Biochemist: The target is a DUF2325 domain-containing protein from Geovibrionaceae: MKVSVVGGLSRMEKEYKNSFKDIGCKAKVFNTLNSSFEKSVKCSNCVVLLTTCSSHNMANKAKNICKKNDIPLIVVDKNSPQSVTGAIKNFFNCEDCAKAHECLVTRN

The starting nanobody, numbered sequentially along its chain, is: QVQLVESGGGLVRTGGSLRLSCAASGSLPSNTNMKWYRQAPGLQREWIATIGSDGAVAYASSVEGRFTGSRENEETVYLYLNNLEPEDTAVYYCEVYDRREKRSYWGQGTQVTVSS

This is the structural model for those sequences.
Amino acid sequence: MKVSVVGGLSRMEKEYKNSFKDIGCKAKVFNTLNSSFEKSVKCSNCVVLLTTCSSHNMANKAKNICKKNDIPLIVVDKNSPQSVTGAIKNFFNCEDCAKAHECLVTRN
Amino acid sequence: QVQLVESGGGLVRTGGSLRLSCAASGSLPSNTNMKWYRQAPGLQREWIATIGSDGAVAYASSVEGRFTGSRENEETVYLYLNNLEPEDTAVYYCEVYDRREKRSYWGQGTQVTVSS
Repeated sequence: MKVSVVGGLSRMEKEYKNSFKDIGCKAKVFNTLNSSFEKSVKCSNCVVLLTTCSSHNMANKAKNICKKNDIPLIVVDKNSPQSVTGAIKNFFNCEDCAKAHECLVTRN
Repeated sequence: QVQLVESGGGLVRTGGSLRLSCAASGSLPSNTNMKWYRQAPGLQREWIATIGSDGAVAYASSVEGRFTGSRENEETVYLYLNNLEPEDTAVYYCEVYDRREKRSYWGQGTQVTVSS
């Protein structure tokens, strides 16, 4: 599962990626708008938005892309890697993401 | 079995506020996340917030900054609805997912109506 993390501190990028890797997700972290931002967000299965660490422009762009493309957008107000990955696990009802290959969400 | 009861809905004017409550009873597993959804007439049910057992709260973008979730204990959560707009008119539901049964339980819902 591909996740885009919008916002977050650049010094935390490795920790976010590692925490998502531990639950079987491939994460990309965006703390500034760049030329690949829109393409990467469009290709995501889910987007996590960190409102305390993102600009209004980034947040609004992410919201618009997700709305247009039916991509789940999850807003989290805590910055810890555990809170960010926890939001994904809780949204998809994933019980134990230490076995991330088994934690793929089945559709009803 | 888990039973959920939502309460706190009502009629308010634009810009008003409400506090919704969800109380769970029965065989609720420990460390259960509780979620808020809403469904406006003619629309699909929309996820709006998740209140984790660890205290973390996550929101849909449509309600971010206006709605605040909180948890009193393992069986009771609140949703504070602020700066309400007519578009927030819906039936509000709480949901729990029982990981042991791999099953969702839903409340009956509480109606929120925002007049202009």

Structural biologist: Every structure and outcome we discuss is a computed prediction rather than a measurement.

Biochemist: The first step puts alanine in place of the nanobody's Gly52, a CDR2 residue that just grazes the target's Asn90. What happens?

Structural biologist: The variant ranks far worse than the starting design and has no reliable docked position. Glycine may be needed because even a methyl group crowds this spot, or because the loop uses its backbone freedom.

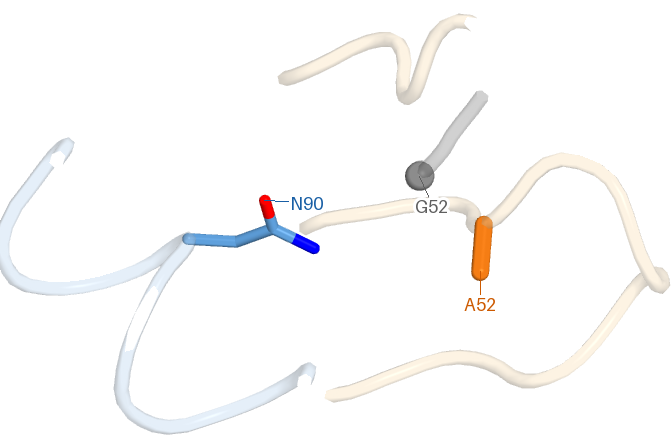
Alanine in place of Gly52 near Asn90, with the old side chain gray, the new one orange and target residues blue. Here and below, any dashes link polar atoms that lie close in one sampled model; a bond that most other predictions lack is treated as absent in the text.

Biochemist: What about glycine in place of Asn31, in CDR1, which has no lasting contact with the target?

Structural biologist: It underperforms badly in silico, and the complex becomes uncertain. The contacts don't explain this, though glycine might loosen the loop.

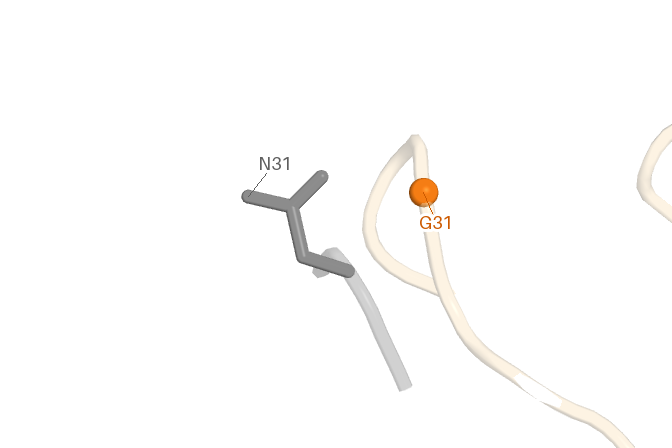
Glycine in place of Asn31, with no target residue close enough to draw.

Biochemist: Ala58 in CDR2 lightly brushes the target's Ile74, Val75, Val76 and Ala87. How does valine do there?

Structural biologist: It is predicted to bind much more weakly, with no dependable placement. The surroundings are hydrophobic, but the gap between the target's strand and helix may be too narrow for a branched side chain.

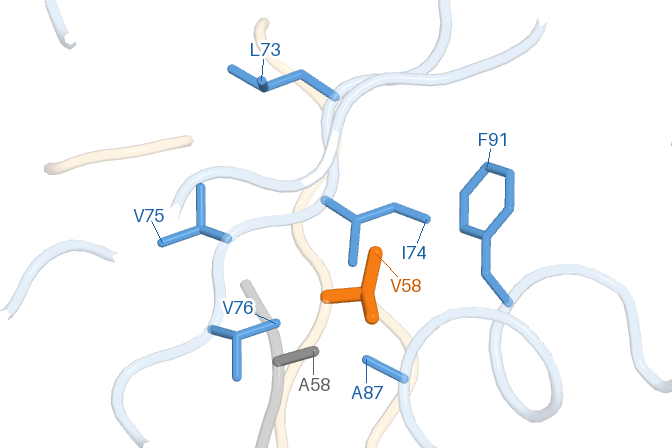
Valine in place of Ala58, with the target's Leu73, Ile74, Val75, Val76, Ala87 and Phe91.

Biochemist: Next door, Tyr59 hydrogen-bonds backbone to backbone with Val75 on that strand. And leucine in its place?

Structural biologist: That ranks far worse, and the docking is unresolved. Leucine has the same backbone groups, so the contact itself offers no explanation. Its side chain may support the local conformation less well.

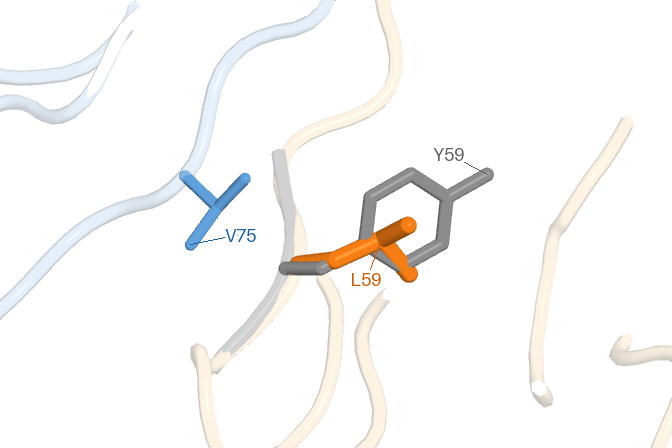
Leucine in place of Tyr59, laid onto the earlier design's pose, beside the target's Val75.

Biochemist: In CDR3, Tyr97 rests against Asn93 in a target loop. What does arginine in place of Tyr97 do?

Structural biologist: The design underperforms by a wide margin in silico and finds no convincing fit. A flexible, charged chain probably cannot replace the flat surface the ring offers Asn93.

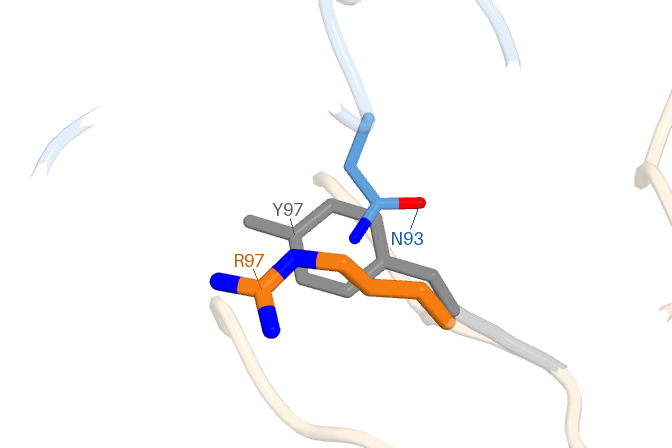
Arginine in place of Tyr97, laid onto the earlier design's pose, near the target's Asn93.

Biochemist: Asn33 in CDR1 lies against the target's helical Asn90 and hydrogen-bonds to it. Suppose it becomes glutamine?

Structural biologist: Predicted binding is much weaker, and the arrangement of the two proteins is unclear. The amide remains but reaches one carbon farther, which suggests that space beside Asn90 is limited.

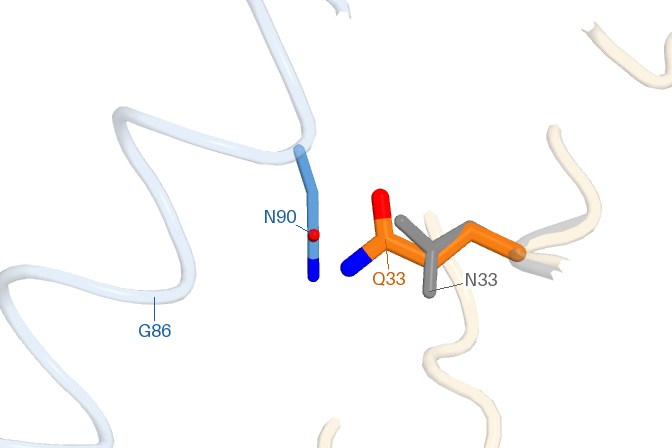
Glutamine in place of Asn33, laid onto the earlier design's pose, with the target's Gly86 and Asn90.

Biochemist: Arg99 in CDR3 leans on the target's Glu95. How does glutamine fare there?

Structural biologist: It ranks worse. Gln99 hydrogen-bonds to the backbone of the target's Asn93 instead, which apparently does not make up for losing a positive charge beside an acidic residue.

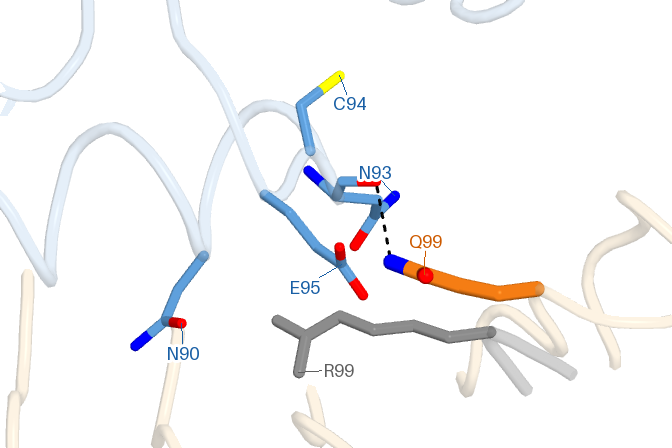
Glutamine in place of Arg99, with the target's Asn90, Asn93, Cys94 and Glu95.

Biochemist: And threonine in place of that same arginine beside Glu95?

Structural biologist: It underperforms heavily in silico, with no trustworthy docking. Threonine gives up reach as well as charge, which may be why it falls further than glutamine. The starting design is still the running best.

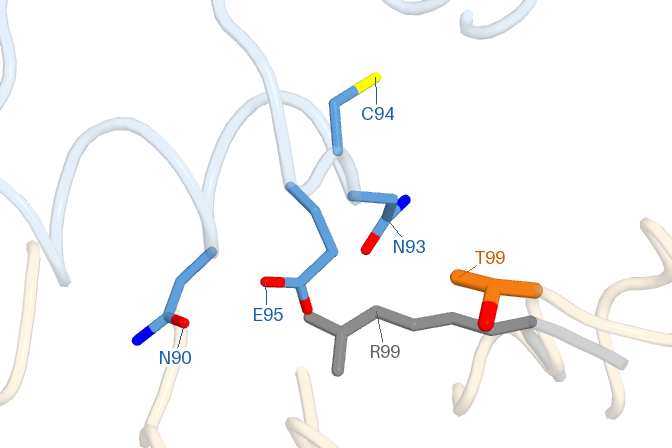
Threonine in place of Arg99, with the target's Asn90, Asn93, Cys94 and Glu95.

Biochemist: The next step puts proline in place of Asn33, the residue that touches and hydrogen-bonds to Asn90. What is the result?

Structural biologist: It is predicted to bind more tightly and becomes the running best. Pro33 sits against Asn90 without the hydrogen bond, and the nanobody's Arg99 now forms a salt bridge with Glu95. A compact ring that stiffens CDR1 may be worth more here than a polar contact.

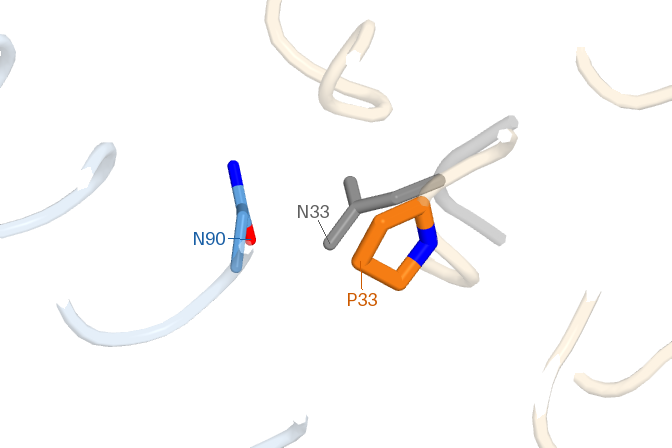
Proline in place of Asn33, beside the target's Asn90.

Biochemist: With Pro33 now resting on Asn90, what about leucine in its place?

Structural biologist: Leucine ranks worse than the running best. It still touches Asn90, so proline's advantage probably comes from its small size or rigidity rather than from hydrophobicity alone.

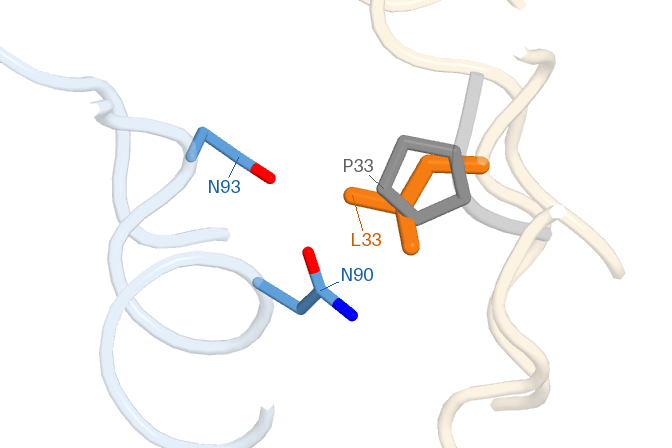
Leucine in place of Pro33, with the target's Asn90 and Asn93.

Biochemist: The nanobody's Lys35, in CDR1, hydrogen-bonds to the target's Asn93 and to the backbone of Asn90 and Phe91, and also lies against Phe91. What if it becomes phenylalanine?

Structural biologist: The prediction is for far weaker binding, without a settled complex. Lysine's amino group suits the backbone carbonyls at the end of a helix, and an aromatic ring cannot donate those hydrogen bonds.

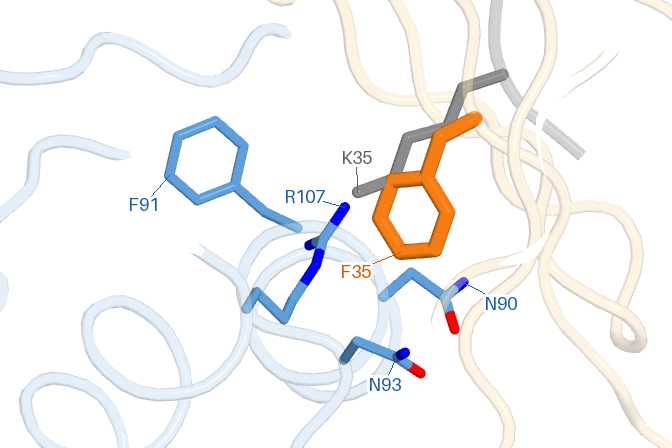
Phenylalanine in place of Lys35, with the target's Asn90, Phe91, Asn93 and Arg107.

Biochemist: Back at Tyr59, which pairs with the backbone of Val75, how does threonine compare?

Structural biologist: It ranks about the same, so tyrosine stays. Thr59 keeps the backbone hydrogen bond, showing that the ring is dispensable in the prediction. Threonine and tyrosine both favor extended strands more than leucine does, which could account for the pattern.

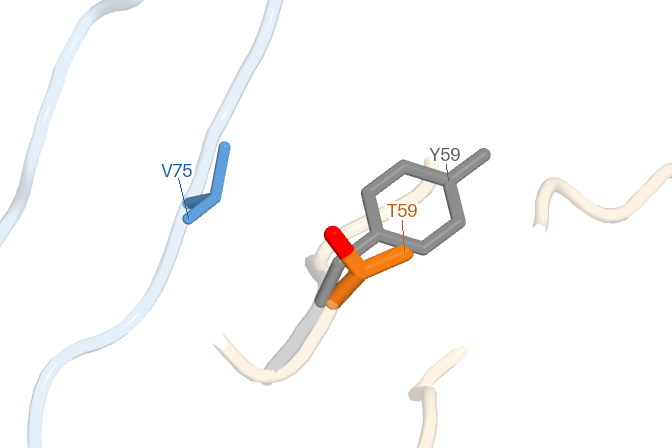
Threonine in place of Tyr59, beside the target's Val75.

Biochemist: What about methionine in place of Lys35, with its contacts to Asn90, Phe91 and Asn93?

Structural biologist: It underperforms severely in silico, and its placement is uncertain. Methionine is long and flexible like lysine but has no amino group. Together with phenylalanine, it points to the charged, hydrogen-bonding tip as the important part.

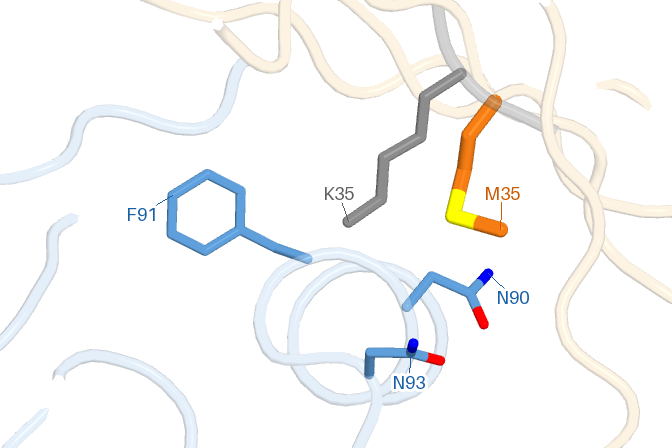
Methionine in place of Lys35, with the target's Asn90, Phe91 and Asn93.

Biochemist: In the running best, Thr50 in CDR2 only skims Asn90. What does valine do there?

Structural biologist: It outperforms the running best in silico and is carried forward alongside Pro33. Val50 packs against the target's Asn90 and Phe91. Elsewhere in the nanobody, Ala58 settles onto Ile74, while Lys35 loses its hydrogen bond to the Asn90 backbone. Exchanging a hydroxyl for a methyl keeps the shape and probably suits the nonpolar ring of Phe91.

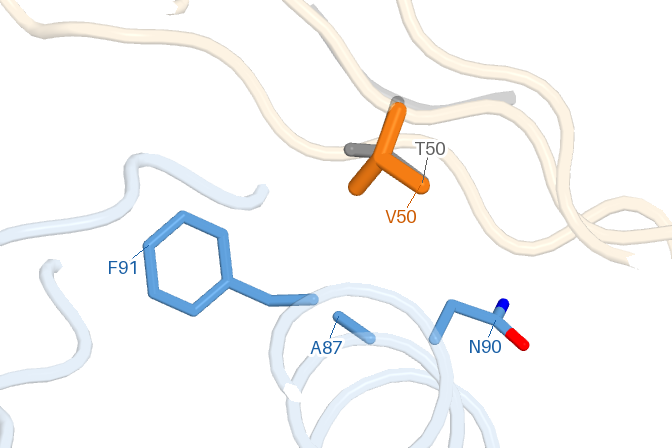
Valine in place of Thr50, with the target's Ala87, Asn90 and Phe91.

Biochemist: Val57, also in CDR2, has only glancing contact with the target's Val75 and Val76. And isoleucine in its place?

Structural biologist: That ranks better and joins Pro33 and Val50 in the running best. Ile57 stays at the fringe of those residues and of Ala87, but the backbone of the nanobody's Ala56 gains a hydrogen bond to Asn90. The benefit may be indirect, through how CDR2 sits.

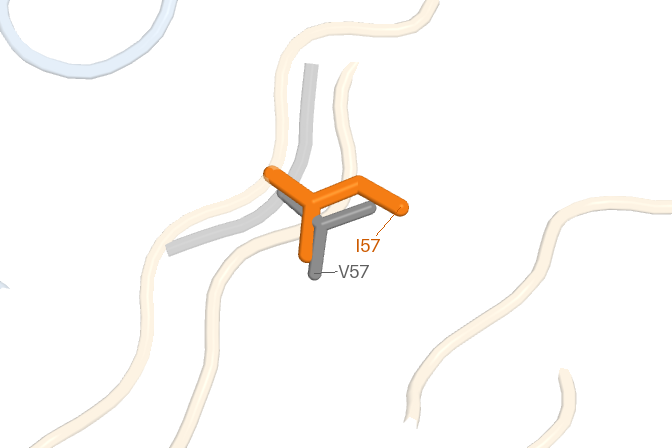
Isoleucine in place of Val57, with no target residue close enough to draw.

Biochemist: How about lysine in place of Pro33, against Asn90?

Structural biologist: It is predicted to bind far more weakly than the running best. Lys33 touches Asn90 and Asn93, and Lys35 picks up a hydrogen bond to Asn93, but Ala56 comes off the target's Ser83. As with glutamine and leucine, a larger, more flexible side chain seems to fit poorly, here perhaps shifting CDR2.

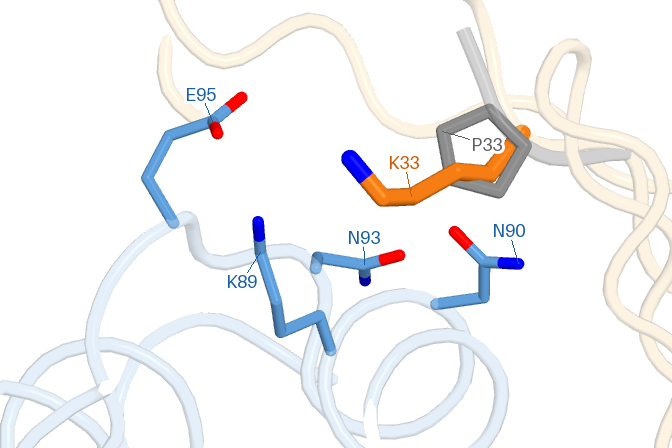
Lysine in place of Pro33, with the target's Lys89, Asn90, Asn93 and Glu95.

Biochemist: Asp54 in CDR2 hydrogen-bonds to Asn90. What happens with tyrosine there?

Structural biologist: It ranks far worse. Tyr54 makes no consistent contact with the target, and although Lys35 gains a hydrogen bond to Asn93, Ala56 loses its hold on Ser83. The bulky ring presumably cannot stand in for a short hydrogen-bond acceptor.

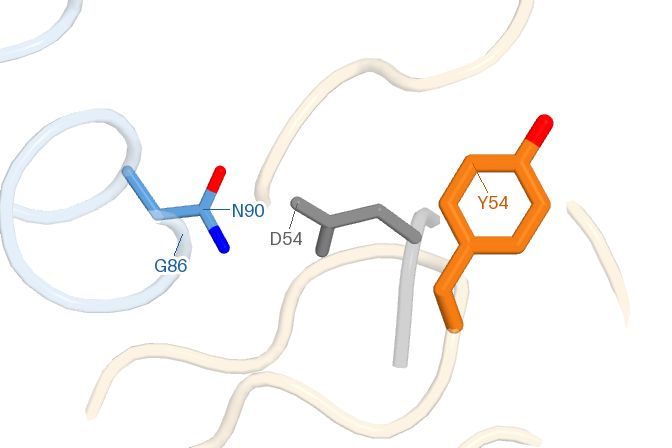
Tyrosine in place of Asp54, with the target's Gly86 and Asn90.

Biochemist: And glutamate in place of Asp54, at that same hydrogen bond to Asn90?

Structural biologist: It too underperforms greatly in silico. Glu54 fails to engage the target steadily, and Ala56 again leaves Ser83. Since the charge is unchanged, aspartate's length and geometry are probably what count.

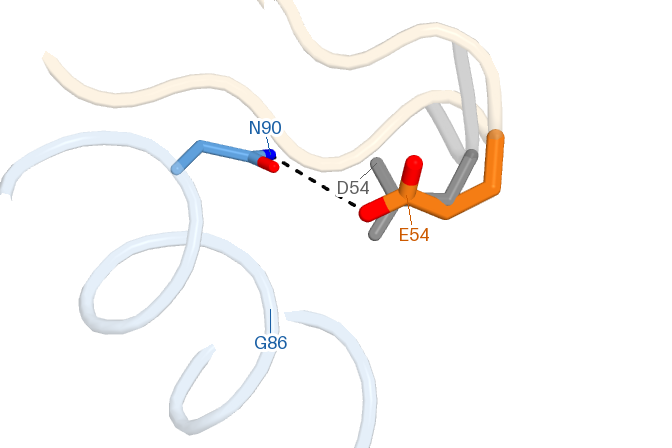
Glutamate in place of Asp54, with the target's Gly86 and Asn90.

Biochemist: Which design comes out best overall?

Structural biologist: The one with three mutations: proline in place of Asn33, valine in place of Thr50 and isoleucine in place of Val57. It ranks far better than the start, and its interface is predicted with confidence.

Its sequence is: QVQLVESGGGLVRTGGSLRLSCAASGSLPSNTPMKWYRQAPGLQREWIAVIGSDGAIAYASSVEGRFTGSRENEETVYLYLNNLEPEDTAVYYCEVYDRREKRSYWGQGTQVTVSS

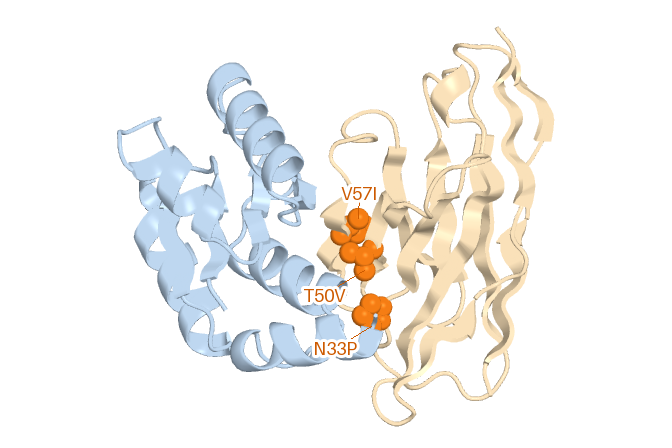
The final complex, with the target pale blue, the nanobody pale orange and the side chains that differ from the start as orange spheres.

Biochemist: So what does this target want from a binder?

Structural biologist: The predictions favor a close fit around the target's Asn90 and Phe91. On the nanobody, that means compact, rigid Pro33, nonpolar Val50, short Asp54 to hydrogen-bond with Asn90, and Lys35 to reach the Phe91 backbone. Ala56 adds a backbone bond to Asn90 and rests on Ser83 and Gly86, apparently helped by neighboring Ile57.

Along the target's strand, they favor small Ala58 against Ile74 and backbone pairing with Val75, for which tyrosine or threonine serves at position 59. At the target's loop, they favor aromatic Tyr97 on Asn93 and long, positive Arg99 opposite Glu95. The framework contributes too, with Trp47 on Ile74 and Phe91 and Glu64 in a salt bridge with Lys63, though no step tests those residues.

They disfavor added bulk at nanobody positions 33, 52, 54 and 58, nonpolar replacements for Lys35, neutral ones for Arg99, arginine at 97, leucine at 59 and glycine at 31. The gains in predicted binding come from modest changes that appear to refine packing and loop shape.